Substitutions in a nanobody designed against Down syndrome cell adhesion molecule-like

The target is Down syndrome cell adhesion molecule-like, from Euarchontoglires, possibly just one domain of it: PDGPPQEVHLEPISSQSIRVTWKAPKKHLQNGIIRGYQIGYREYSTGGNFQFNIISIDTTGDSEVYTLDNLHKFTQYGLVVQACNRAGTGPSSQEIITTTLEDVPSYPPENVQAIATSPESISISWSTLSKEALNGILQGFRVIYWANLMDG

The starting nanobody binder, numbered sequentially along its chain, is: QVQLVESGGGLVQAGGSLRLSCAASGRTSGLDVTGWFRQAQGKEREFVATIFWFDGSTYYTNSVKGRFTISRDDATNTVYLQMNSLKPEDTAIYYCAAAWSIAVDQLDEPSAYDYWGQGTQVTVSS

Co-folded model of the target and the binder:
Amino acid sequence: PDGPPQEVHLEPISSQSIRVTWKAPKKHLQNGIIRGYQIGYREYSTGGNFQFNIISIDTTGDSEVYTLDNLHKFTQYGLVVQACNRAGTGPSSQEIITTTLEDVPSYPPENVQAIATSPESISISWSTLSKEALNGILQGFRVIYWANLMDG
Amino acid sequence: QVQLVESGGGLVQAGGSLRLSCAASGRTSGLDVTGWFRQAQGKEREFVATIFWFDGSTYYTNSVKGRFTISRDDATNTVYLQMNSLKPEDTAIYYCAAAWSIAVDQLDEPSAYDYWGQGTQVTVSS
């Protein structure tokens, strides 16, 4: 094909998956029967080369949907789509970015310390989590405490 | 379904300041960008500023750089536009817009945004 897929849209549907929708290239740019598509994706903030998933189609419709899964949580991805005919693969759509959804943090806070500051008070401190461990935007911390009253 | 509600518009003297708010509700998880457009009487809707959810990166149209600041409060799903040193040419209806995905070179294209607010009027008198 001489033209890219049209109307590429991304919707993050879970912390590790993105729904991709698109339309076939303009008819006069298809240069034959469209047999499939390639979806290229990469982690956008780090750059790098695209990885491609090959999608074969057997439908006569011009609208397509595909769920890209096994992605990293709360991670910005750039995606392109290319149409394929018998002669080969056409040009990429414009790169579109989206972010997979938030999920629970992977690790607890580190360096948790509790220091008695008086007979009736404790100071608690900790290190914040790394970006890779957060899986989302940090909203706060919950401190859970109890008295351990052991007599033997 | 995402709903966007703007507030904070009004009448202000040239050189003054206003702060617009855009509160998002509904299925707001996964919105990638939220930003502001404006439409003056008889003109097309034009880009003002946008902010990315992932890293807080901000982008501005040239005519507002240094005067307007976009920010967000993740706890309340609210995006703000602080407008300082206002000029009569800033008079417009200001619209909040948001998208699940966007091409970085289409941040200024209204068709790239999935959801729109109803708009809030800003009038700057000379």
């Amino acid at each position: 094909p001489d033209g890219p897929p049209q109307e590429v849209h991304l919707e993050p549907i879970s912390s590790q998956s993105i729904r991709v929708t698109w339309k076939a290239p303009k008819k006069h740019l298809q240069n034959g029967i469209i047999r499939g598509y390639q979806i290229g994706y990469r982690e956008y903030s780090t750059g790098g080369n695209f990885q491609f998933n090959i999608i074969s189609i057997d439908t006569t419709g011009d609208s397509e949907v595909y769920t890209l899964d096994n992605l990293h949580k709360f991670t910005q991805y750039g995606l392109v789509v290319q149409a394929c005919n018998r002669a080969g693969t056409g040009p990429s759509s414009q790169e579109i970015i989206t972010t997979t959804l938030e999920d629970v943090p992977s690790y607890p806070p580190e360096n948790v310390q509790a220091i008695a500051t008086s007979p009736e008070s404790i100071s608690i401190s900790w290190s914040t989590l790394s970006k890779e461990a957060l899986n989302g935007i940090l909203q706060g911390f919950r401190v859970i405490y109890w008295a351990n009253l052991m007599d033997g | 379904q995402v709903q966007l509600v703007e507030s904070g518009g009004g009448l202000v003297q040239a050189g003054g300041s206003l702060r617009l708010s855009c509160a998002a509700s509904g299925r707001t998880s996964g919105l990638d960008v939220t930003g502001w457009f404006r439409q003056a009487q008889g003109k097309e809707r034009e880009f003002v500023a946008t902010i990315f959810w992932f890293d807080g990166s901000t982008y501005y149209t040239n005519s507002v750089k240094g005067r307007f600041t976009i920010s967000r409060d993740d706890a309340t799903n609210t995006v703000y536009l602080q407008m300082n040193s206002l000029k009569p040419e800033d008079t417009a209806i200001y619209y909040c817009a948001a998208a699940w995905s966007i091409a970085v070179d289409q941040l200024d294209e209204p068709s790239a945004y999935d959801y729109w607010g109803q708009g809030t009027q800003v009038t700057v008198s000379s």

All structures and binding outcomes here are computed predictions, not measurements.

The first variant combines p.Arg27Ser in the binder's CDR1 with p.Ile102Val in CDR3. Arg27 forms a salt bridge with target Glu11, and Ile102 makes a backbone-to-backbone hydrogen bond with target Ile97. This variant is predicted to bind far less strongly than the starting design, which remains the running best. No reliable bound structure emerges. Serine cannot replace the positive charge, a plausible cause, although the valine may also contribute.

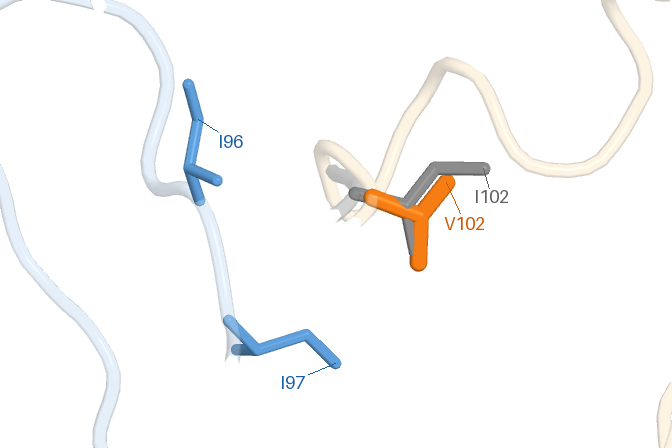
The p.Ile102Val site beside target Ile96 and Ile97, with the old side chain gray, the new one orange and target residues blue. Dashes in these pictures mark polar contacts in a single prediction; the text follows the consensus of the predictions, so the two can differ.

Next come p.Asp32Leu in CDR1 and p.Trp100Phe in CDR3. Asp32 lies against target Thr98 and hydrogen-bonds to Thr99, while Trp100 covers target Glu11 and Pro12 and makes a backbone hydrogen bond to Thr98. Following these substitutions, the complex is predicted to be more stable, and both are carried forward. Leu32 gives up the hydrogen bond but meets Ile97 as well as Thr98, and Phe100 keeps Pro12 and the backbone bond. Leucine may suit the greasy Ile97 better than a carboxylate does, though this pair alone cannot apportion the credit.

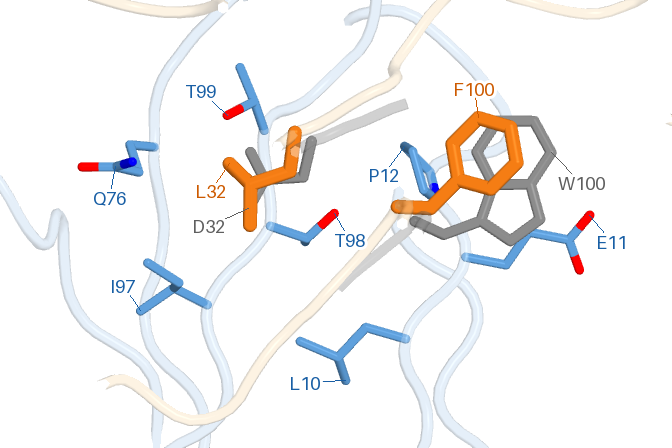
Substitutions p.Trp100Phe and p.Asp32Leu with target Leu10 to Pro12 and Ile97 to Thr99.

In CDR3, p.Ile102Phe is paired with p.Val104Ile. Ile102 holds the backbone bond to target Ile97, and Val104 rests on target Tyr44 and Ile97. Versus the running best, the pair is predicted to bind worse, and it is dropped. Phe102 preserves the backbone bond, while Ile104 keeps only Tyr44. Extra bulk at either position may disturb the loop's fit.

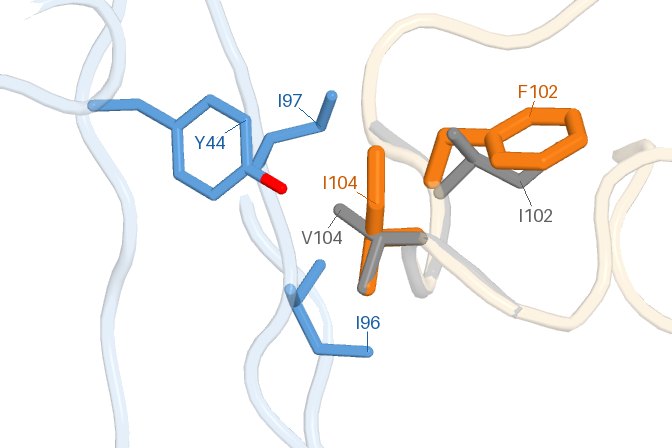
Substitutions p.Val104Ile and p.Ile102Phe with target Tyr44, Ile96 and Ile97.

The substitutions p.Ala103Ser and p.Gln106Ser alter two CDR3 residues that touch target Gln94, with Gln106 also hydrogen-bonding to it. Predicted affinity is roughly maintained, and the running best stays as it is. Ser103 makes hydrogen bonds to Gln94 and the backbone of target Glu95, but the short Ser106 hardly reaches Gln94, and binder Val104 loses target Ile97. The gains and losses appear to cancel.

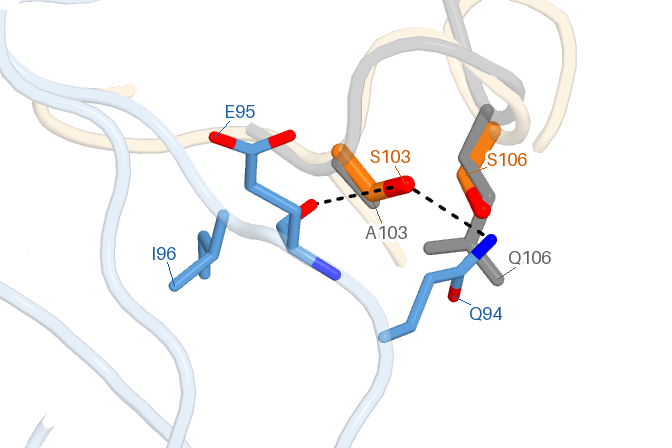
Substitutions p.Ala103Ser and p.Gln106Ser with target Gln94, Glu95 and Ile96.

With p.Ser101Arg, the change falls on a CDR3 serine that sits against target Leu10 and hydrogen-bonds to its backbone. The substitution is predicted to be strongly unfavorable for binding and is discarded. The complex can no longer be modelled with confidence. Serine lies close to the target's main chain here, so a long, charged side chain probably has nowhere to go.

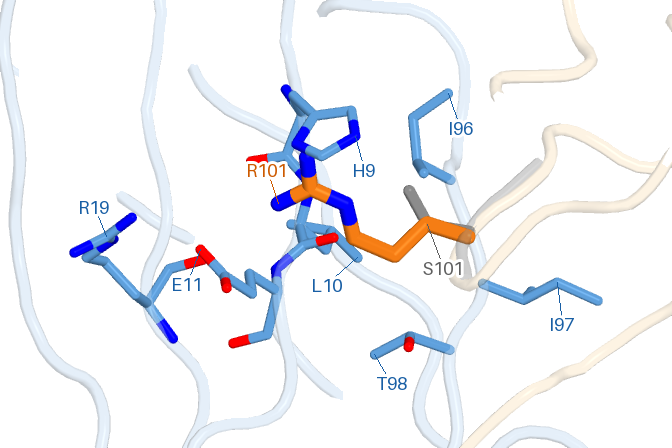
The p.Ser101Arg variant laid onto the earlier design's pose, with target His9 to Glu11, Arg19 and Ile96 to Thr98.

Another variant joins p.Ser29Gln in CDR1 to p.Ala103Val in CDR3. Ser29 only grazes target Leu101, and Ala103 touches target Gln94. Grafting the two onto the running best improves its modelled grip, and both are kept. Gln29 now lies against Leu101, and Val103 adds target Ile96, as does binder Ser101. Binder Val104 trades Ile97 for contact and a backbone-to-backbone bond with Glu95, while binder Asp105 loses its hydrogen bond to Gln94. Better filling at either site, or the added main-chain pairing, could explain the gain.

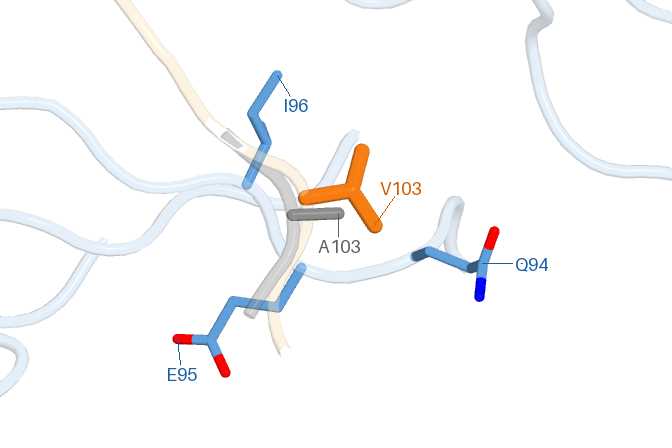
Substitution p.Ala103Val with target Gln94, Glu95 and Ile96.

In CDR2, p.Phe54Thr replaces a ring that rests on target Phe74 and Thr99. This variant is predicted to bind more strongly, and it becomes the running best. Thr54 touches the same two residues, while binder Phe52 loses its contact with target Ile97. The contacts do not explain the improvement, but they suggest that the site needs no large aromatic group.

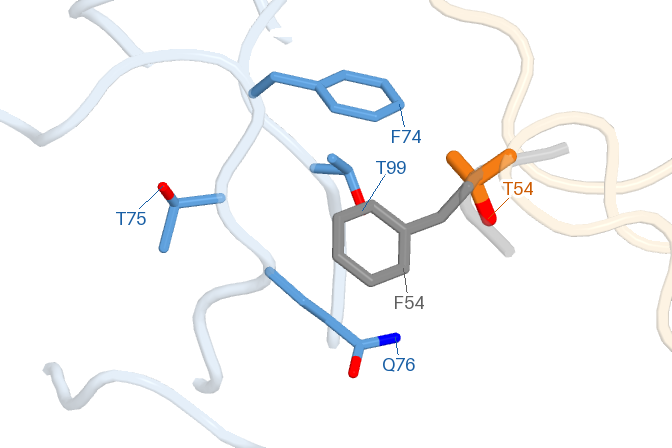
Substitution p.Phe54Thr with target Phe74, Thr75, Gln76 and Thr99.

The pair p.Gln29Phe and p.Val104Trp follows. Gln29 touches target Leu101, and Val104 contacts target Tyr44 and Glu95, pairing its backbone with the latter. With these substitutions, the computed complex is much less stable, and neither is retained. Phe29 still meets Leu101, but Trp104 loses both Tyr44 and Glu95 and merely brushes Ile97. The indole is the likelier culprit, apparently too large for the place valine occupies, though it is not tested alone.

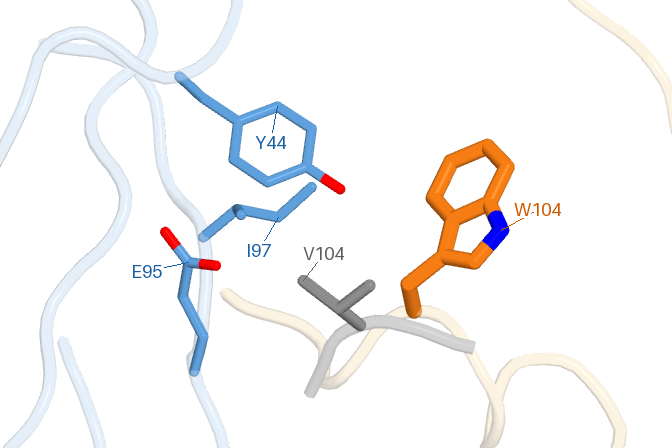
Substitution p.Val104Trp with target Tyr44, Glu95 and Ile97.

The reversion p.Phe100Trp restores the original CDR3 residue. In the running best, Phe100 covers target Glu11 and Pro12 and makes the backbone bond to Thr98. Against that design, the variant is predicted to bind worse, so phenylalanine stays. Trp100 makes the same contacts, and binder Arg27 even gains a hydrogen bond to the Pro12 backbone. The contacts offer no explanation, but this single change supports the smaller ring as a contributor to the earlier gain with Leu32.

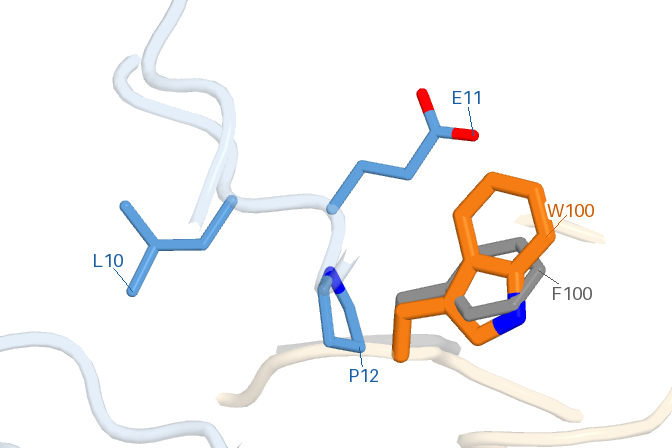
Substitution p.Phe100Trp with target Leu10, Glu11 and Pro12.

At the same position, p.Phe100Val removes the ring that lies over target Glu11 and Pro12. Predicted affinity decreases sharply relative to the running best, and Phe100 is kept. Val100 retains Pro12 and the backbone bond but no longer reaches Glu11, and binder Arg27 loses its salt bridge to that glutamate. A few new contacts elsewhere do not compensate. Phenylalanine seems to be the best-fitting size of the three, and it may also help hold the neighboring charge pair in place.

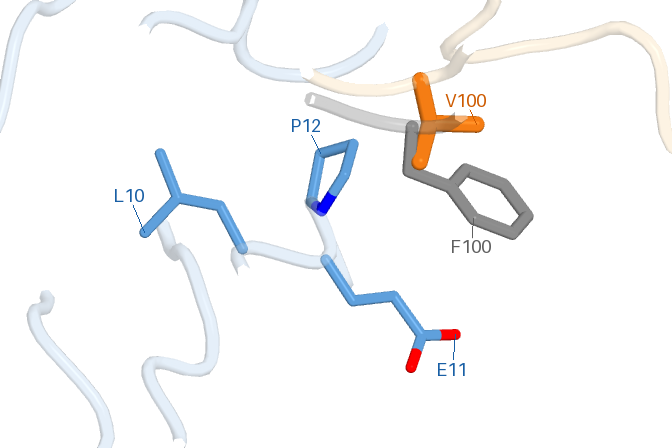
Substitution p.Phe100Val with target Leu10, Glu11 and Pro12.

Two CDR1 residues change in p.Arg27Pro with p.Leu32Lys. Arg27 supplies the salt bridge to target Glu11, and Leu32 leans on target Ile97. The combination is computed to be highly unfavorable for binding and is set aside. The model finds no dependable arrangement for the complex. Proline removes the charge and constrains the loop, while lysine brings a charge to a hydrophobic contact, and either could be enough.

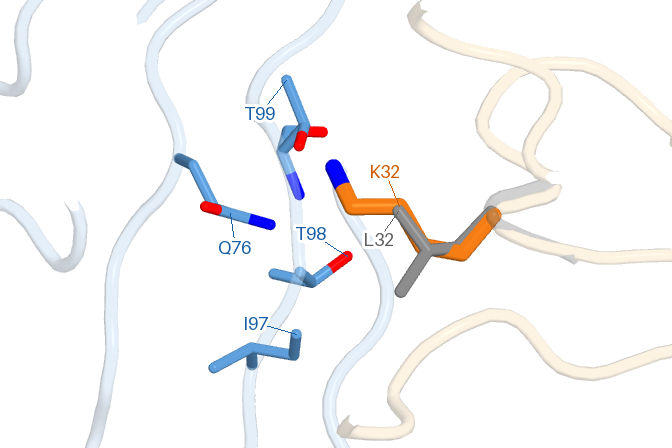
The variant carrying p.Leu32Lys laid onto the earlier design's pose, with target Gln76 and Ile97 to Thr99.

Within CDR3, p.Val103Arg comes with p.Asp114Thr. Val103 sits on target Gln94 and Ile96, whereas Asp114 scarcely touches target His9. Grafting these onto the running best loosens its predicted grip, so they go no further. Arg103 keeps both neighbors, and Thr114 has no consistent partner. However, binder Val104 loses its contact and backbone bond with Glu95, returning to Ile97, and binder Gln106 loses its hydrogen bond to Gln94. The arginine may unsettle this stretch of the loop, although an effect of Thr114 cannot be excluded.

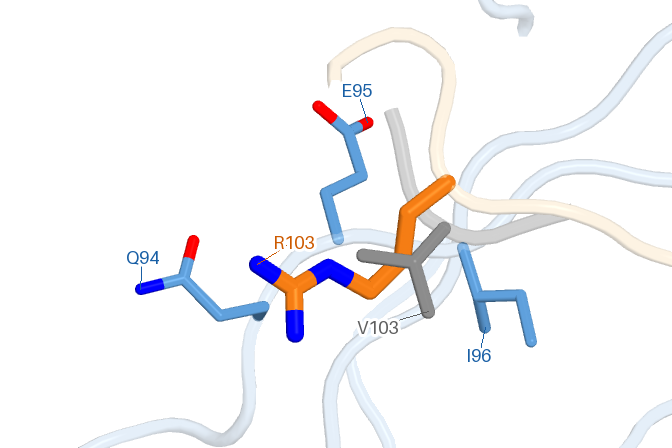
Substitution p.Val103Arg with target Gln94, Glu95 and Ile96.

On its own, p.Ile102Trp enlarges the CDR3 residue whose backbone pairs with target Ile97. The variant is expected to bind much less strongly and is not adopted. Trp102 keeps the bond and adds packing against Ile97, but binder Leu32 loses Ile97, binder Thr54 loses target Phe74, and binder Ser101 loses its hydrogen bond to target Leu10. The large ring seems to make its own contact by displacing parts of all three loops.

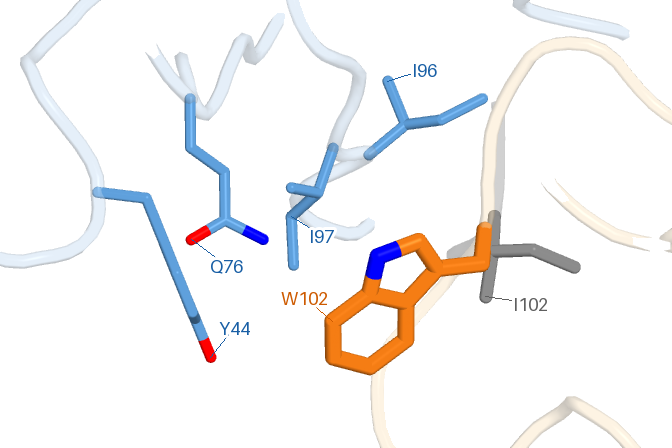
Substitution p.Ile102Trp with target Tyr44, Gln76, Ile96 and Ile97.

Back in CDR2, p.Thr54Ile replaces the threonine touching target Phe74 and Thr99. Following this substitution, the complex is expected to be less stable, and the running best is unchanged. Ile54 touches the same pair, so no lost contact there accounts for the result. Since both isoleucine and phenylalanine fare worse than threonine, the site may prefer something small and polar.

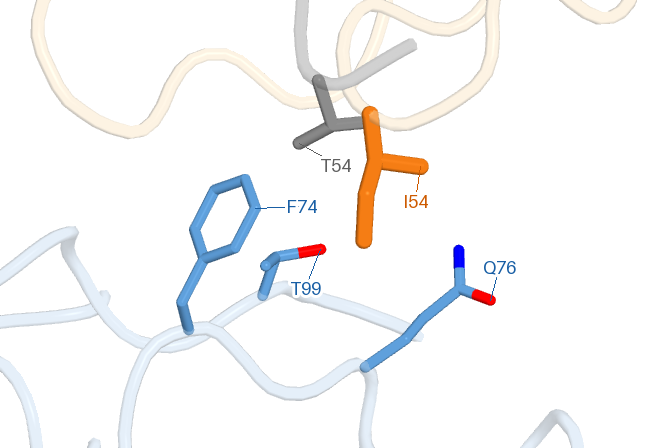
Substitution p.Thr54Ile with target Phe74, Gln76 and Thr99.

In CDR1, p.Gly30Met adds a side chain where glycine only skims target Pro12 and Leu101. Versus the running best, it is predicted to bind far worse, and glycine remains. Met30 contacts target Glu11, Pro12 and Leu101, but binder Phe100 loses the first two and binder Gln29 loses the third. Methionine apparently competes for surface that is already well covered, and losing glycine's backbone flexibility may add to the cost.

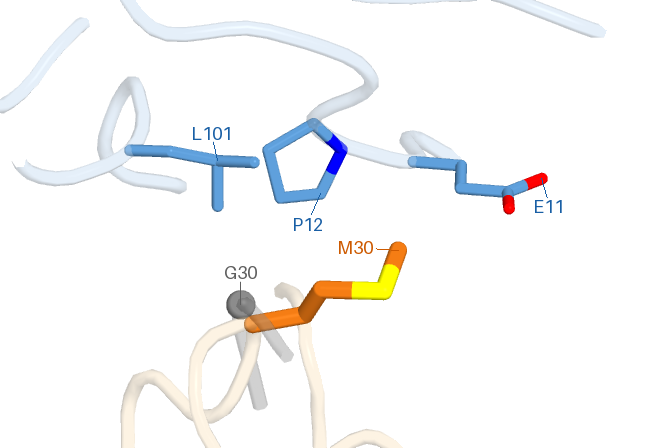
Substitution p.Gly30Met with target Glu11, Pro12 and Leu101.

The substitution p.Thr54Asp puts a carboxylate in place of the CDR2 threonine that contacts target Phe74 and Thr99. Predicted affinity increases over the running best, and the change is carried forward. Asp54 keeps both contacts and adds a hydrogen bond to Thr99, while binder Ile102 gains packing against target Ile97. A short hydrogen-bond acceptor plausibly suits the Thr99 hydroxyl, which fits the order at this position: aspartate ahead of threonine, and threonine ahead of both hydrophobic residues.

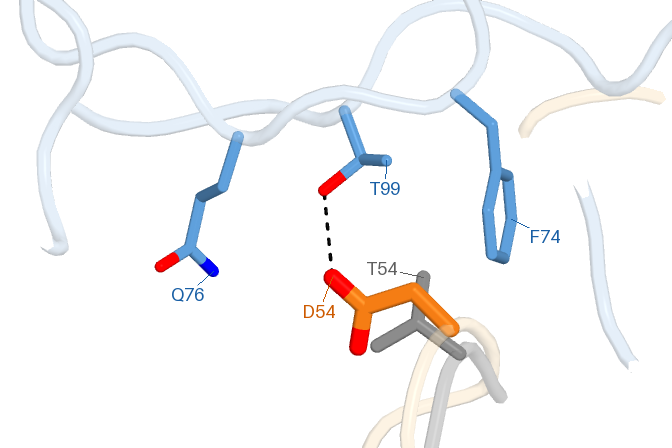
Substitution p.Thr54Asp with target Phe74, Gln76 and Thr99.

The best design overall carries p.Ser29Gln, p.Asp32Leu, p.Phe54Asp, p.Trp100Phe and p.Ala103Val. Its interface is modelled with confidence, and it is predicted to bind far better than the starting nanobody.

Its sequence is: QVQLVESGGGLVQAGGSLRLSCAASGRTQGLLVTGWFRQAQGKEREFVATIFWDDGSTYYTNSVKGRFTISRDDATNTVYLQMNSLKPEDTAIYYCAAAFSIVVDQLDEPSAYDYWGQGTQVTVSS

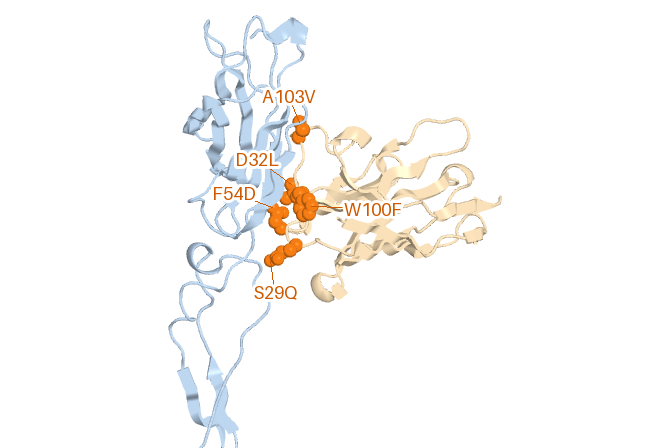
The whole final complex, with the target pale blue, the binder pale orange and side chains that differ from the start as orange spheres.

The predictions favor a binder whose CDR3 runs along target Glu95 to Thr98, held by backbone hydrogen bonds from binder positions 100, 102 and 104. They favor phenylalanine at 100 over target Glu11 and Pro12, a small serine at 101 against the target's Leu10 backbone, and compact branched residues at 102 to 104, facing target Ile97, Ile96 and Tyr44. Around this core, they favor aspartate at binder position 54 for target Thr99 and an uncrowded glycine at 30. Arg27 opposite target Glu11, Gln29 on Leu101 and Leu32 on Ile97 also belong to the preferred design, though they, like Val103 and Val104, are only ever changed in pairs.

The main thing to avoid is excess bulk: arginine at binder position 101, tryptophan at 102, methionine at 30 and probably tryptophan at 104. The predictions also disfavor hydrophobic residues at 54, shrinking 100 to valine and, less certainly, giving up the salt bridge. On this target, a new contact tends to help in the models only when it leaves the backbone pairing and the packing over Pro12 intact.